# Side-chain swaps in an antibody Fv against a GyrI-like protein

The target was a GyrI-like domain-containing protein from Intrasporangiaceae.

Target sequence: MAGIEYVVKSLPPVRLVQTTGRVAHLSELGPTIGPAFQRLTGGLARAGVHVGPESLAWYDGDADGTTWGVGYPTSLETVDVEGAEVGDLPACERALTVVHRGSMATIGDAWRGLGEAVAARGLTGYGPCREVYLETPMDDPEAWVTELQQPVS

Starting Fv, numbered sequentially along each chain: VH: QVQLVQSGSELKKPGASVKVSCKASGYLSTDEAINWVRQAPGQGLEWMGWISTYKGKPTYAQGFTGRFVFSLDTSVSTAYLQISSLKAEDTAVYYCARGPDPLLFFSRVRLKNQVWGQGTTVTVSS VL: DIQMTQSPSTLSASVGDRVTITCRASQSIHNFLAWYQQKPGKAPKLLIYKASNLGSGVPSRFSGSGSGTEFTLTISSLQPDDFATYYCQQLKNLPWTFGQGTKLEIK

Co-folded model of the target and the binder:
């Protein structure tokens, strides 16, 4: 049986056309990000802004809550779409990564497993971490492929 | 404000078992953990491990991987510490403490609002 | 395991004094350090998290500093309520070890 494989990678800098926000509790992430991402995608389409097939979310936590963003890689310097902005994710020399195969309903299990793997290696996670949506077939959420990327030191 | 209330003192003989409860006054969020900490008489604090409020998975410190079992009943917002085959050296005060899930680096319950139970004294003597 | 060593083990001081308690880690823990206050018969109370941030409801006379392997807790003007035992705890690597404690006594 195949086990879960954790891979060490460097992460490139990424410029995003994105929407961002903040939540106090993890349970708010899905209900908040899903609608925000749909609004972003619709707004970009109406403005004729072309985006590729890959998208990502990023998360960065602090004592008061979690800051998040979701969007598409872009070469744009600015964007004139309500609720959208251009921002950059920093490069990272070392991240621990895992591929999650399944729906977003189980993504929390994958993040916790990744956290266990980081701890088992004597490493320390820091933000922002990335959730990269590699394959997202519309009518088959169990066939989704998502890479989780946790910067470590 | 959330409070943790622990069960009362226990006096036990060697070889017996004890189950300490730690009840939260409100709902336990899925991005939290309950830590267990031991303090033997006149000694310092010793971290025993934690249990995730998400699916109840425990993690134990090295010295606590045998006779010590953490569990969680989310329907009554209560964490439990069970100690089997009690020994005299298990005599201590046992604390529970609520804080953020340490495996979720991006998701936080506010660290500055950490909450401790009042402690449960377990005395093991013949 | 990361060893946490506190100094001094006992400190005598008077109301109004400025006191400093030190905590040293056996390896770098960056800023993943918490300080706790414990009074006899009571649960510990969080004072400082992430080396320098005040916990909820903690008076501003308490402060923390340091990074890497060496950390300090400072009480700028000691009050009667501050006589207690103080613990540091590292939160970088499992197990999350405590220091042995520093008892702050009235002189």
């Amino acid at each position: 049986m195949a086990g879960i494989e954790y891979v060490v990678k460097s992460l490139p800098p990424v410029r995003l056309v994105q929407t961002t926000g903040r939540v106090a509790h993890l349970s708010e992430l899905g209900p908040t990000i899903g609608p925000a991402f749909q609004r972003l995608t619709g707004g970009l389409a109406r403005a004729g802004v072309h985006v590729g097939p890959e998208s990502l979310a990023w998360y960065d936590g602090d004592a008061d809550g979690t800051t998040w963003g979701v969007g598409y890689p872009t070469s744009l310097e600015t964007v004139d779409v309500e609720g959208a902005e251009v921002g950059d994710l920093p490069a990272c020399e070392r991240a621990l990564t895992v591929v999650h195969r399944g729906s977003m309903a189980t993504i929390g299990d994958a993040w916790r497993g990744l956290g266990e793997a980081v701890a088992a290696r004597g490493l320390t996670g820091y933000g922002p971490c990335r959730e990269v949506y590699l394959e997202t077939p519309m009518d088959d959420p169990e066939a989704w492929v998502t890479e989780l990327q946790q910067p470590v030191s | 404000q959330v409070q943790l209330v622990q069960s009362g003192s226990e006096l036990k003989k060697p070889g017996a078992s004890v189950k300490v409860s730690c009840k939260a006054s409100g709902y336990l969020s899925t991005d939290e953990a309950i830590n267990w900490v031991r303090q033997a008489p006149g000694q310092g604090l010793e971290w025993m491990g934690w249990i995730s409020t998400y699916k109840g998975k425990p993690t134990y410190a090295q010295g606590f991987t045998g006779r010590f079992v953490f569990s969680l009943d989310t329907s009554v917002s209560t964490a439990y510490l069970q100690i089997s085959s009690l020994k005299a050296e298990d005599t201590a005060v046992y604390y529970c403490a609520r804080g953020p899930d340490p495996l979720l680096f991006f998701s936080r319950v506010r660290l500055k609002n950490q909450v401790w139970g009042q402690g449960t004294t377990v005395t093991v003597s013949s | 395991d990361i060893q946490m060593t506190q100094s001094p083990s006992t400190l005598s001081a008077s109301v109004g004094d400025r006191v400093t308690i030190t905590c040293r880690a056996s390896q770098s823990i960056h800023n993943f350090l918490a300080w706790y206050q414990q009074k006899p018969g009571k649960a510990p109370k969080l004072l400082i998290y992430k080396a320098s941030n005040l916990g909820s409801g903690v008076p501003s006379r308490f402060s923390g500093s340091g990074s890497g392997t060496e950390f300090t807790l400072t009480i700028s003007s000691l009050q009667p309520d501050d006589f207690a035992t103080y613990y540091c705890q590292q939160l970088k690597n499992l197990p999350w070890t405590f220091g042995q404690g520093t008892k702050l006594e009235i002189k």

All structures and changes in binding were predicted by computation, and none was confirmed by measurement.

1. Binding-wise, the heavy-chain Y54→M variant was predicted to be impaired. In CDR-H2, the tyrosine had hydrogen-bonded to target D109 and rested against both D109 and R112 on a target helix. The methionine variant could not be placed reliably, so its contacts were unknown. Methionine lacks both the ring and the hydroxyl, either of which may have mattered. The starting design remained the parent sequence.

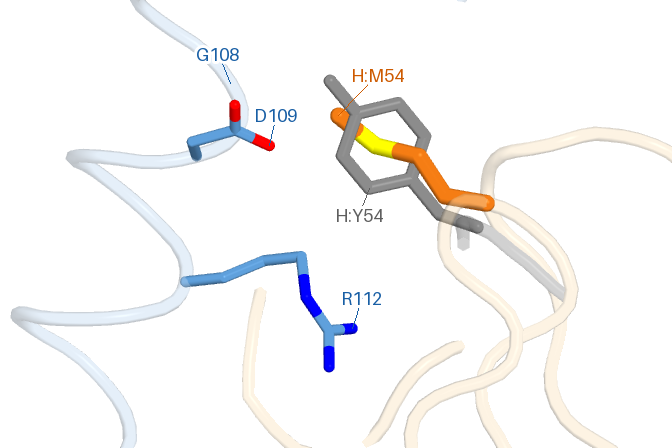
Heavy-chain Y54→M beside target G108, D109 and R112, with the old side chain in gray, the new one in orange and target residues in blue. Only one of the repeated predictions is pictured each time, with dashes for its possible hydrogen bonds; the text follows the consensus of the predictions, so the two can differ.

2. Given heavy-chain D101→A, the model expected diminished binding. This CDR-H3 aspartate had formed a salt bridge with target R112. No dependable structure emerged for the variant, but a methyl group cannot pair with a positive charge, making the missing bridge a likely cause. The swap was dropped.

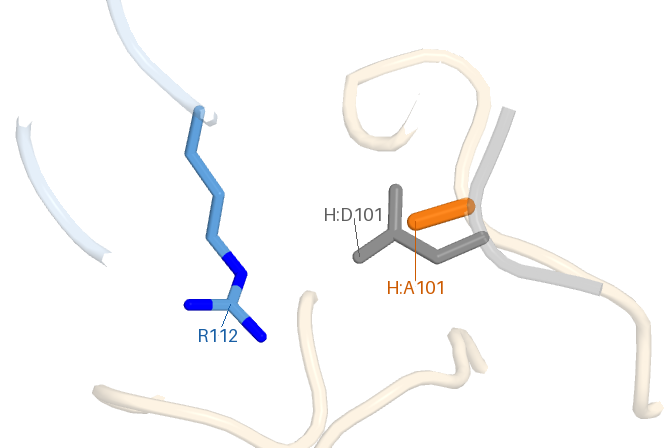
Heavy-chain D101→A beside target R112.

3. The computed effect of heavy-chain S107→R on binding was unfavorable. The small CDR-H3 serine had only grazed target L26 and T66, and the variant's placement was uncertain. A long, charged side chain may have been a poor neighbor for the target's nonpolar leucine. The parent sequence stood.

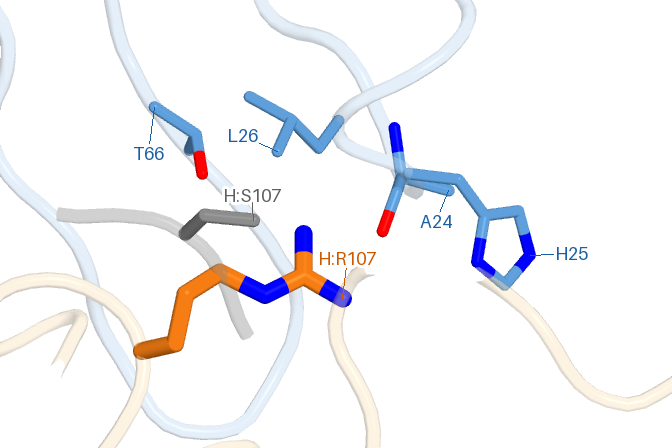
Heavy-chain S107→R, laid onto the parent sequence's pose, near target A24, H25, L26 and T66.

4. With heavy-chain V109→N/light-chain K92→R, predicted binding came out stronger than for the parent sequence. The CDR-H3 valine had hardly reached target A63, whereas asparagine hydrogen-bonded to the backbone of target G61 and lay against G61 and D62. An amide is well suited to such exposed backbone groups. In CDR-L3, arginine kept the lysine's packing against target T124 but traded the hydrogen bond to that residue for one to the backbone of target S153.

Nearby, heavy-chain L103 gained contact with target R112, and heavy-chain F106 exchanged its contacts with target T66 for a bond between its own backbone and that of target G61. Neither swap was tried alone, so the credit could not be divided. Both entered the parent sequence.

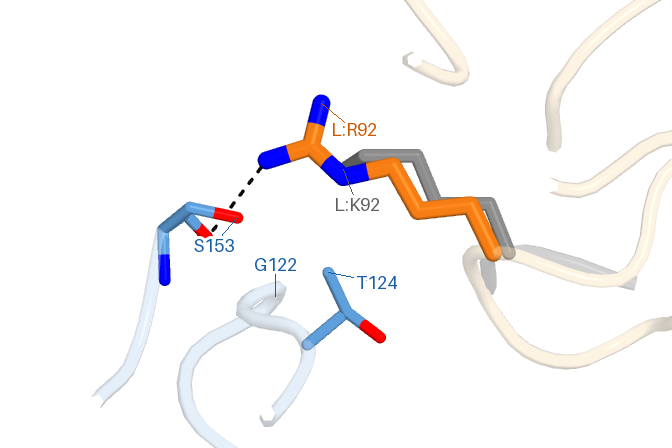
Light-chain K92→R beside target G122, T124 and S153.

5. With heavy-chain D31→Y, modelled binding went down sharply. In CDR-H1, the aspartate had sat against target L26 and hydrogen-bonded to its backbone. The variant gave no trustworthy arrangement. A short carboxylate is a good acceptor for a backbone amide, and a bulky phenol probably could not reproduce that geometry. Aspartate was retained.

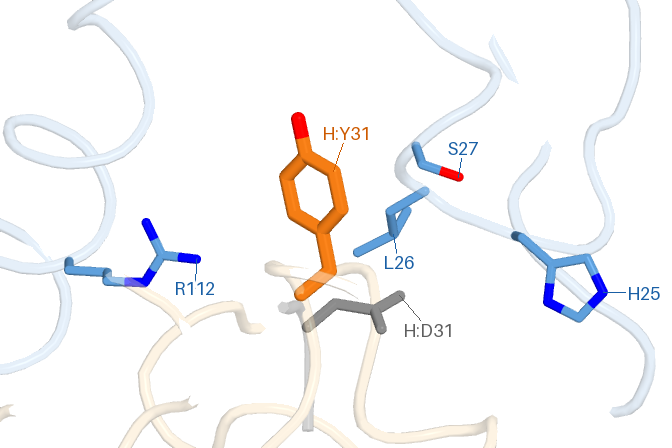
Heavy-chain D31→Y near target H25, L26, S27 and R112.

6. This step examined heavy-chain L103→K, which greatly diminished predicted binding. The CDR-H3 leucine had lain along the target helix at R112, G115 and E116. Lysine might seem a natural partner for the glutamate, but the variant could not be positioned with confidence. Losing a branched nonpolar surface while adding positive charge beside target R112 was a plausible explanation. The swap was discarded.

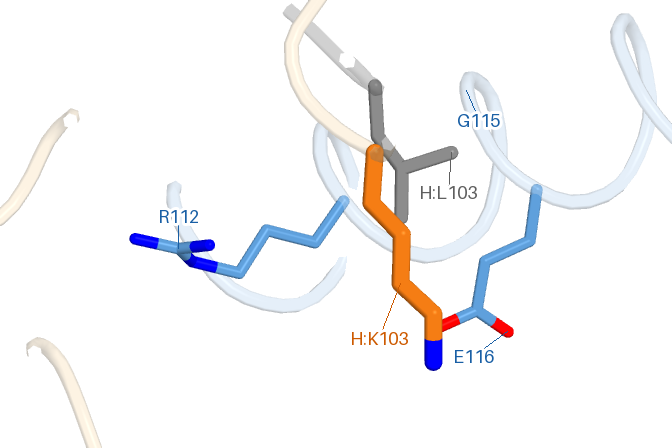
Heavy-chain L103→K beside target R112, G115 and E116.

7. Binding-wise, the heavy-chain F106→I variant was predicted to be much improved. The CDR-H3 phenylalanine had touched target L26, Y59, D60, W111 and C129, with a backbone hydrogen bond to target G61. Of these partners, isoleucine kept only L26 and Y59. Elsewhere, heavy-chain Y54 gained contact with target G108, and heavy-chain R108 bonded to the backbone of target G125. Packing was lost between heavy-chain L104 and target W111 and between heavy-chain N109 and target G61, as was a hydrogen bond from light-chain H30 to target S153.

These contacts did not explain so large a gain, though the smaller side chain may have let the loop settle more comfortably. The swap was carried forward.

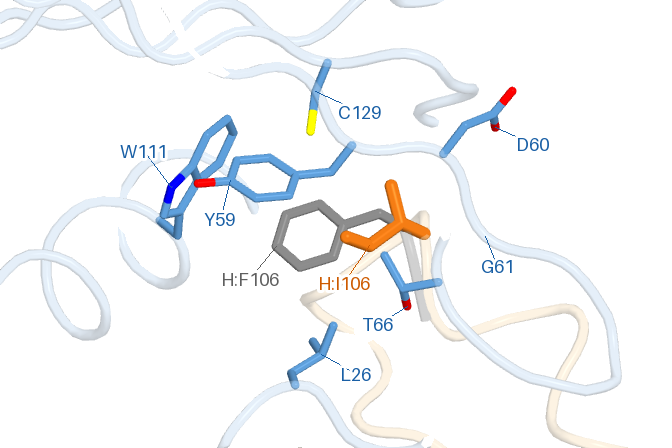
Heavy-chain F106→I among target L26, Y59, D60, G61, T66, W111 and C129.

8. Given heavy-chain S52→T/R108→K, the model expected greatly diminished binding. The CDR-H2 serine had only brushed target R112, while the CDR-H3 arginine had hydrogen-bonded to target T124 and the backbone of target G125. The variant's contacts could not be established. Both swaps looked conservative, but lysine lacks arginine's spread of hydrogen-bond donors, and threonine adds a methyl group close to the backbone. Either could have been responsible, and neither was kept.

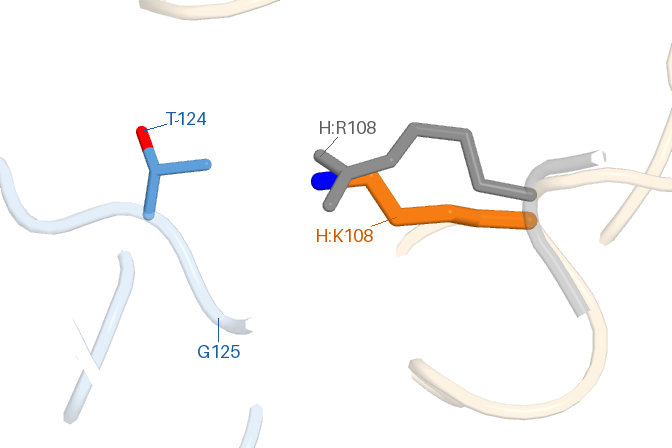
Heavy-chain R108→K beside target T124 and G125.

9. The computed effect of heavy-chain N113→K on binding was essentially null. The CDR-H3 asparagine had made glancing contact with target A63, and lysine likewise only skimmed target A63 and D64, forming no salt bridge. Heavy-chain Y54 lost its contact with target G108. Merely bringing opposite charges near each other was apparently not enough, and the parent sequence was unchanged.

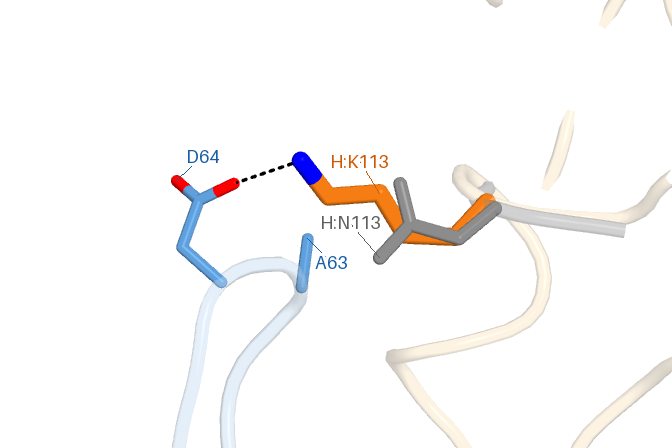
Heavy-chain N113→K near target A63 and D64.

10. With heavy-chain R110→Y, predicted binding came out far weaker than for the parent sequence. This CDR-H3 arginine had hydrogen-bonded to the backbone of target A24 while lying against target A63 and G65. Tyrosine kept the glycine contact and bonded to target T66 instead. Heavy-chain F105 gained contact with target T124, and light-chain H30 regained its bond to target S153. However, heavy-chain Y54 lost target G108, and heavy-chain R108 lost its bond to target G125. The rigid ring seemed unable to replace arginine's reach between two target loops, and the swap was rejected.

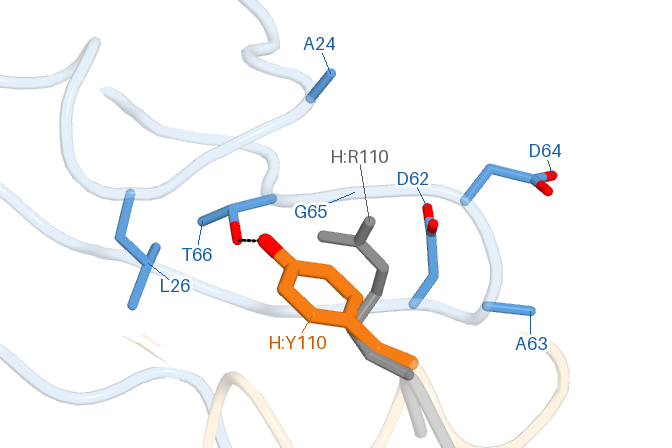
Heavy-chain R110→Y among target A24, L26, D62, A63, D64, G65 and T66.

11. With heavy-chain S107→L, modelled binding went up. Where serine had scarcely met target L26, leucine nestled against it. Heavy-chain I106 gave up that same target residue and picked up target D60 and C129, while heavy-chain L104 recovered its contact with target W111. Set beside the arginine of step 3, this suggested that the position rewarded nonpolar surface more than size alone. Leucine joined the parent sequence.

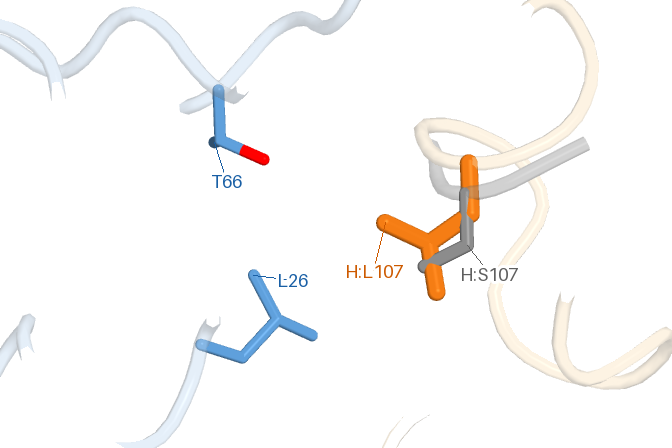
Heavy-chain S107→L beside target L26 and T66.

12. This step examined heavy-chain L104→F, which diminished predicted binding. The CDR-H3 leucine had rested on target W111 and R112, and phenylalanine kept both while also reaching target L26. Heavy-chain D31 gained contact with target H25, and heavy-chain S52 bonded to target R112. In exchange, heavy-chain T30 lost its backbone hydrogen bond to target R112, and heavy-chain I106 lost target C129. The ring may have won its extra contact by unsettling its neighbors. Leucine stayed.

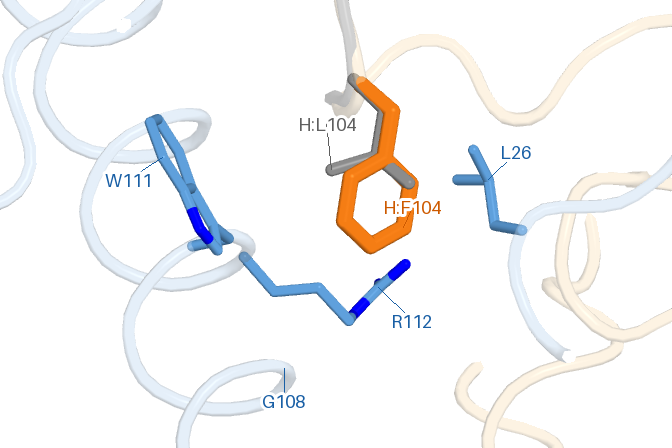
Heavy-chain L104→F among target L26, G108, W111 and R112.

13. Binding-wise, the heavy-chain D31→L variant was predicted to be severely impaired. No reliable complex emerged, but a leucine side chain could not have made the aspartate's hydrogen bond to the backbone of target L26. Together with step 5, this suggested that the polar bond mattered more here than nonpolar contact with the same target residue. The swap was not kept.

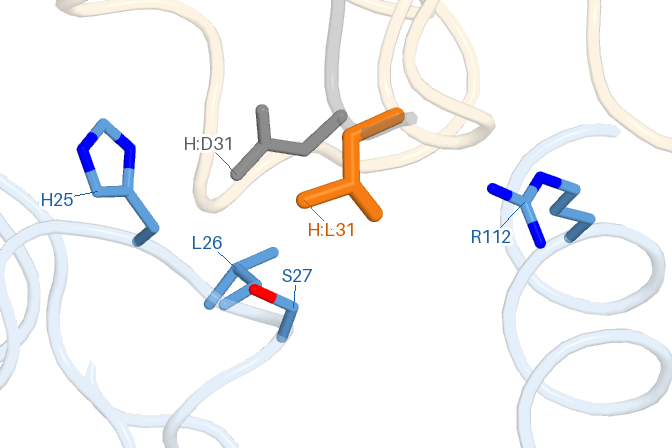
Heavy-chain D31→L near target H25, L26, S27 and R112.

14. Given heavy-chain D31→N/K55→L, the model expected far weaker binding. The aspartate had bonded to the backbone of target L26, and the CDR-H2 lysine had formed a salt bridge with target D109. How the variant sat was unresolved. Asparagine preserves aspartate's shape without its charge, and leucine cannot form a salt bridge, so either swap or both could have done the damage. The parent sequence kept both charged residues.

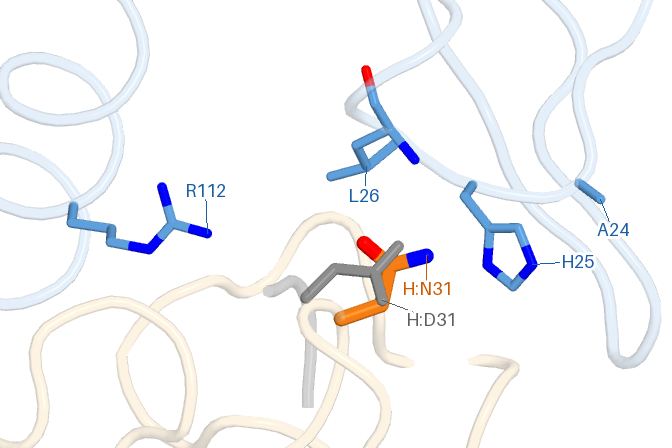
Heavy-chain D31→N, laid onto the parent sequence's pose, near target A24, H25, L26 and R112.

15. The computed effect of heavy-chain S29→V/D101→Q on binding was strongly unfavorable. The CDR-H1 serine had sat against target H25, which valine only brushed, and glutamine reduced the aspartate's salt bridge with target R112 to a faint contact. Heavy-chain L103 also lost target R112, while heavy-chain F105 shifted from target G115 and V118 to target D60, Y126 and G127. The missing bridge echoed step 2, although its share could not be separated from that of the valine. Both swaps were dropped.

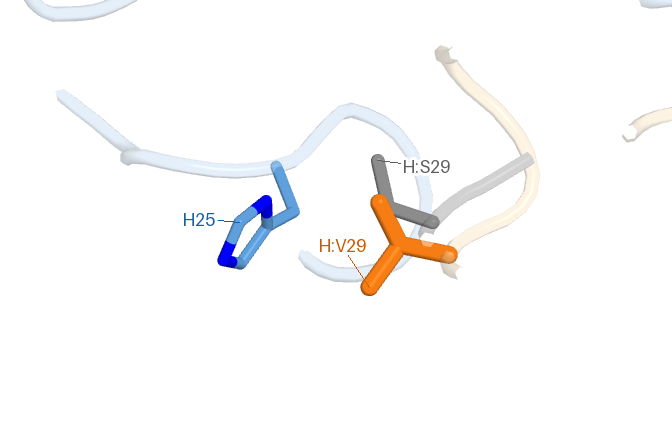
Heavy-chain S29→V beside target H25.

16. With heavy-chain R110→F, predicted binding came out much weaker than for the parent sequence. By this stage, the arginine hydrogen-bonded to target T66 as well as the backbone of target A24, and it still leaned on target A63. The variant had no convincing placement. As with tyrosine in step 10, a ring probably could not stand in for a long, flexible, charged hydrogen-bond donor. Arginine was retained.

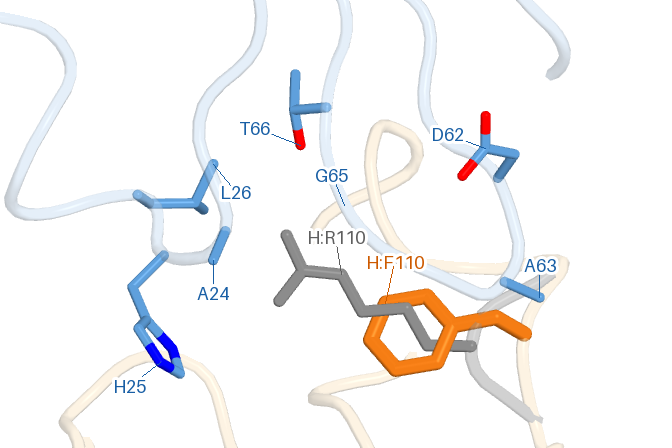
Heavy-chain R110→F among target A24, H25, L26, D62, A63, G65 and T66.

The best design overall combined heavy-chain F106→I/S107→L/V109→N with light-chain K92→R. It was predicted to bind far better than the starting design, and its interface was modelled with confidence.

Final sequence: VH: QVQLVQSGSELKKPGASVKVSCKASGYLSTDEAINWVRQAPGQGLEWMGWISTYKGKPTYAQGFTGRFVFSLDTSVSTAYLQISSLKAEDTAVYYCARGPDPLLFILRNRLKNQVWGQGTTVTVSS VL: DIQMTQSPSTLSASVGDRVTITCRASQSIHNFLAWYQQKPGKAPKLLIYKASNLGSGVPSRFSGSGSGTEFTLTISSLQPDDFATYYCQQLRNLPWTFGQGTKLEIK

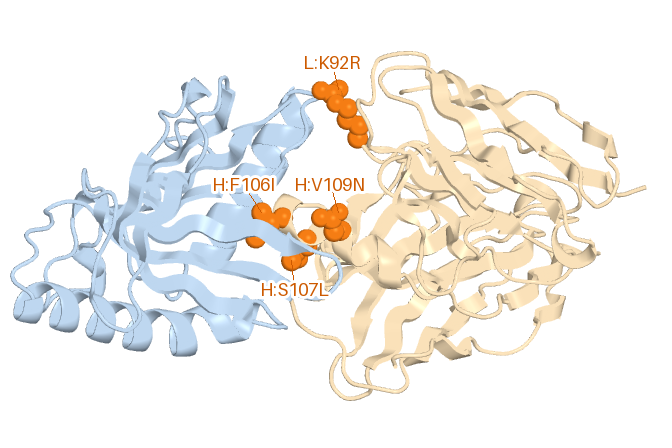
The whole final complex, with the target in pale blue, the binder in pale orange and the side chains that differ from the start as orange spheres.

Against this target, the predictions favored a nonpolar stretch of CDR-H3 surrounded by specific polar contacts. Heavy-chain L103, L104 and F105 covered the target helix from W111 to V118, heavy-chain I106 met the target strands at Y59, D60 and C129, and heavy-chain L107 covered target L26. Fit seemed to count for more than bulk, since branched aliphatic side chains beat phenylalanine at heavy-chain positions 104 and 106.

Around that core, the favored design paired heavy-chain D101, K55 and K57 with target R112, D109 and E116, respectively, although only the aspartate was tested alone. The predictions also preferred heavy-chain Y54 against the target helix, and heavy-chain D31 and R110 as partners for the target backbone. Heavy-chain R108 and N109 and light-chain R92 made further backbone bonds, but were varied only in paired swaps.

The predictions argued against positive charge at heavy-chain positions 103 and 107, aromatic rings at 110, bulky or nonpolar replacements at 31, and loss of the negative charge at 101.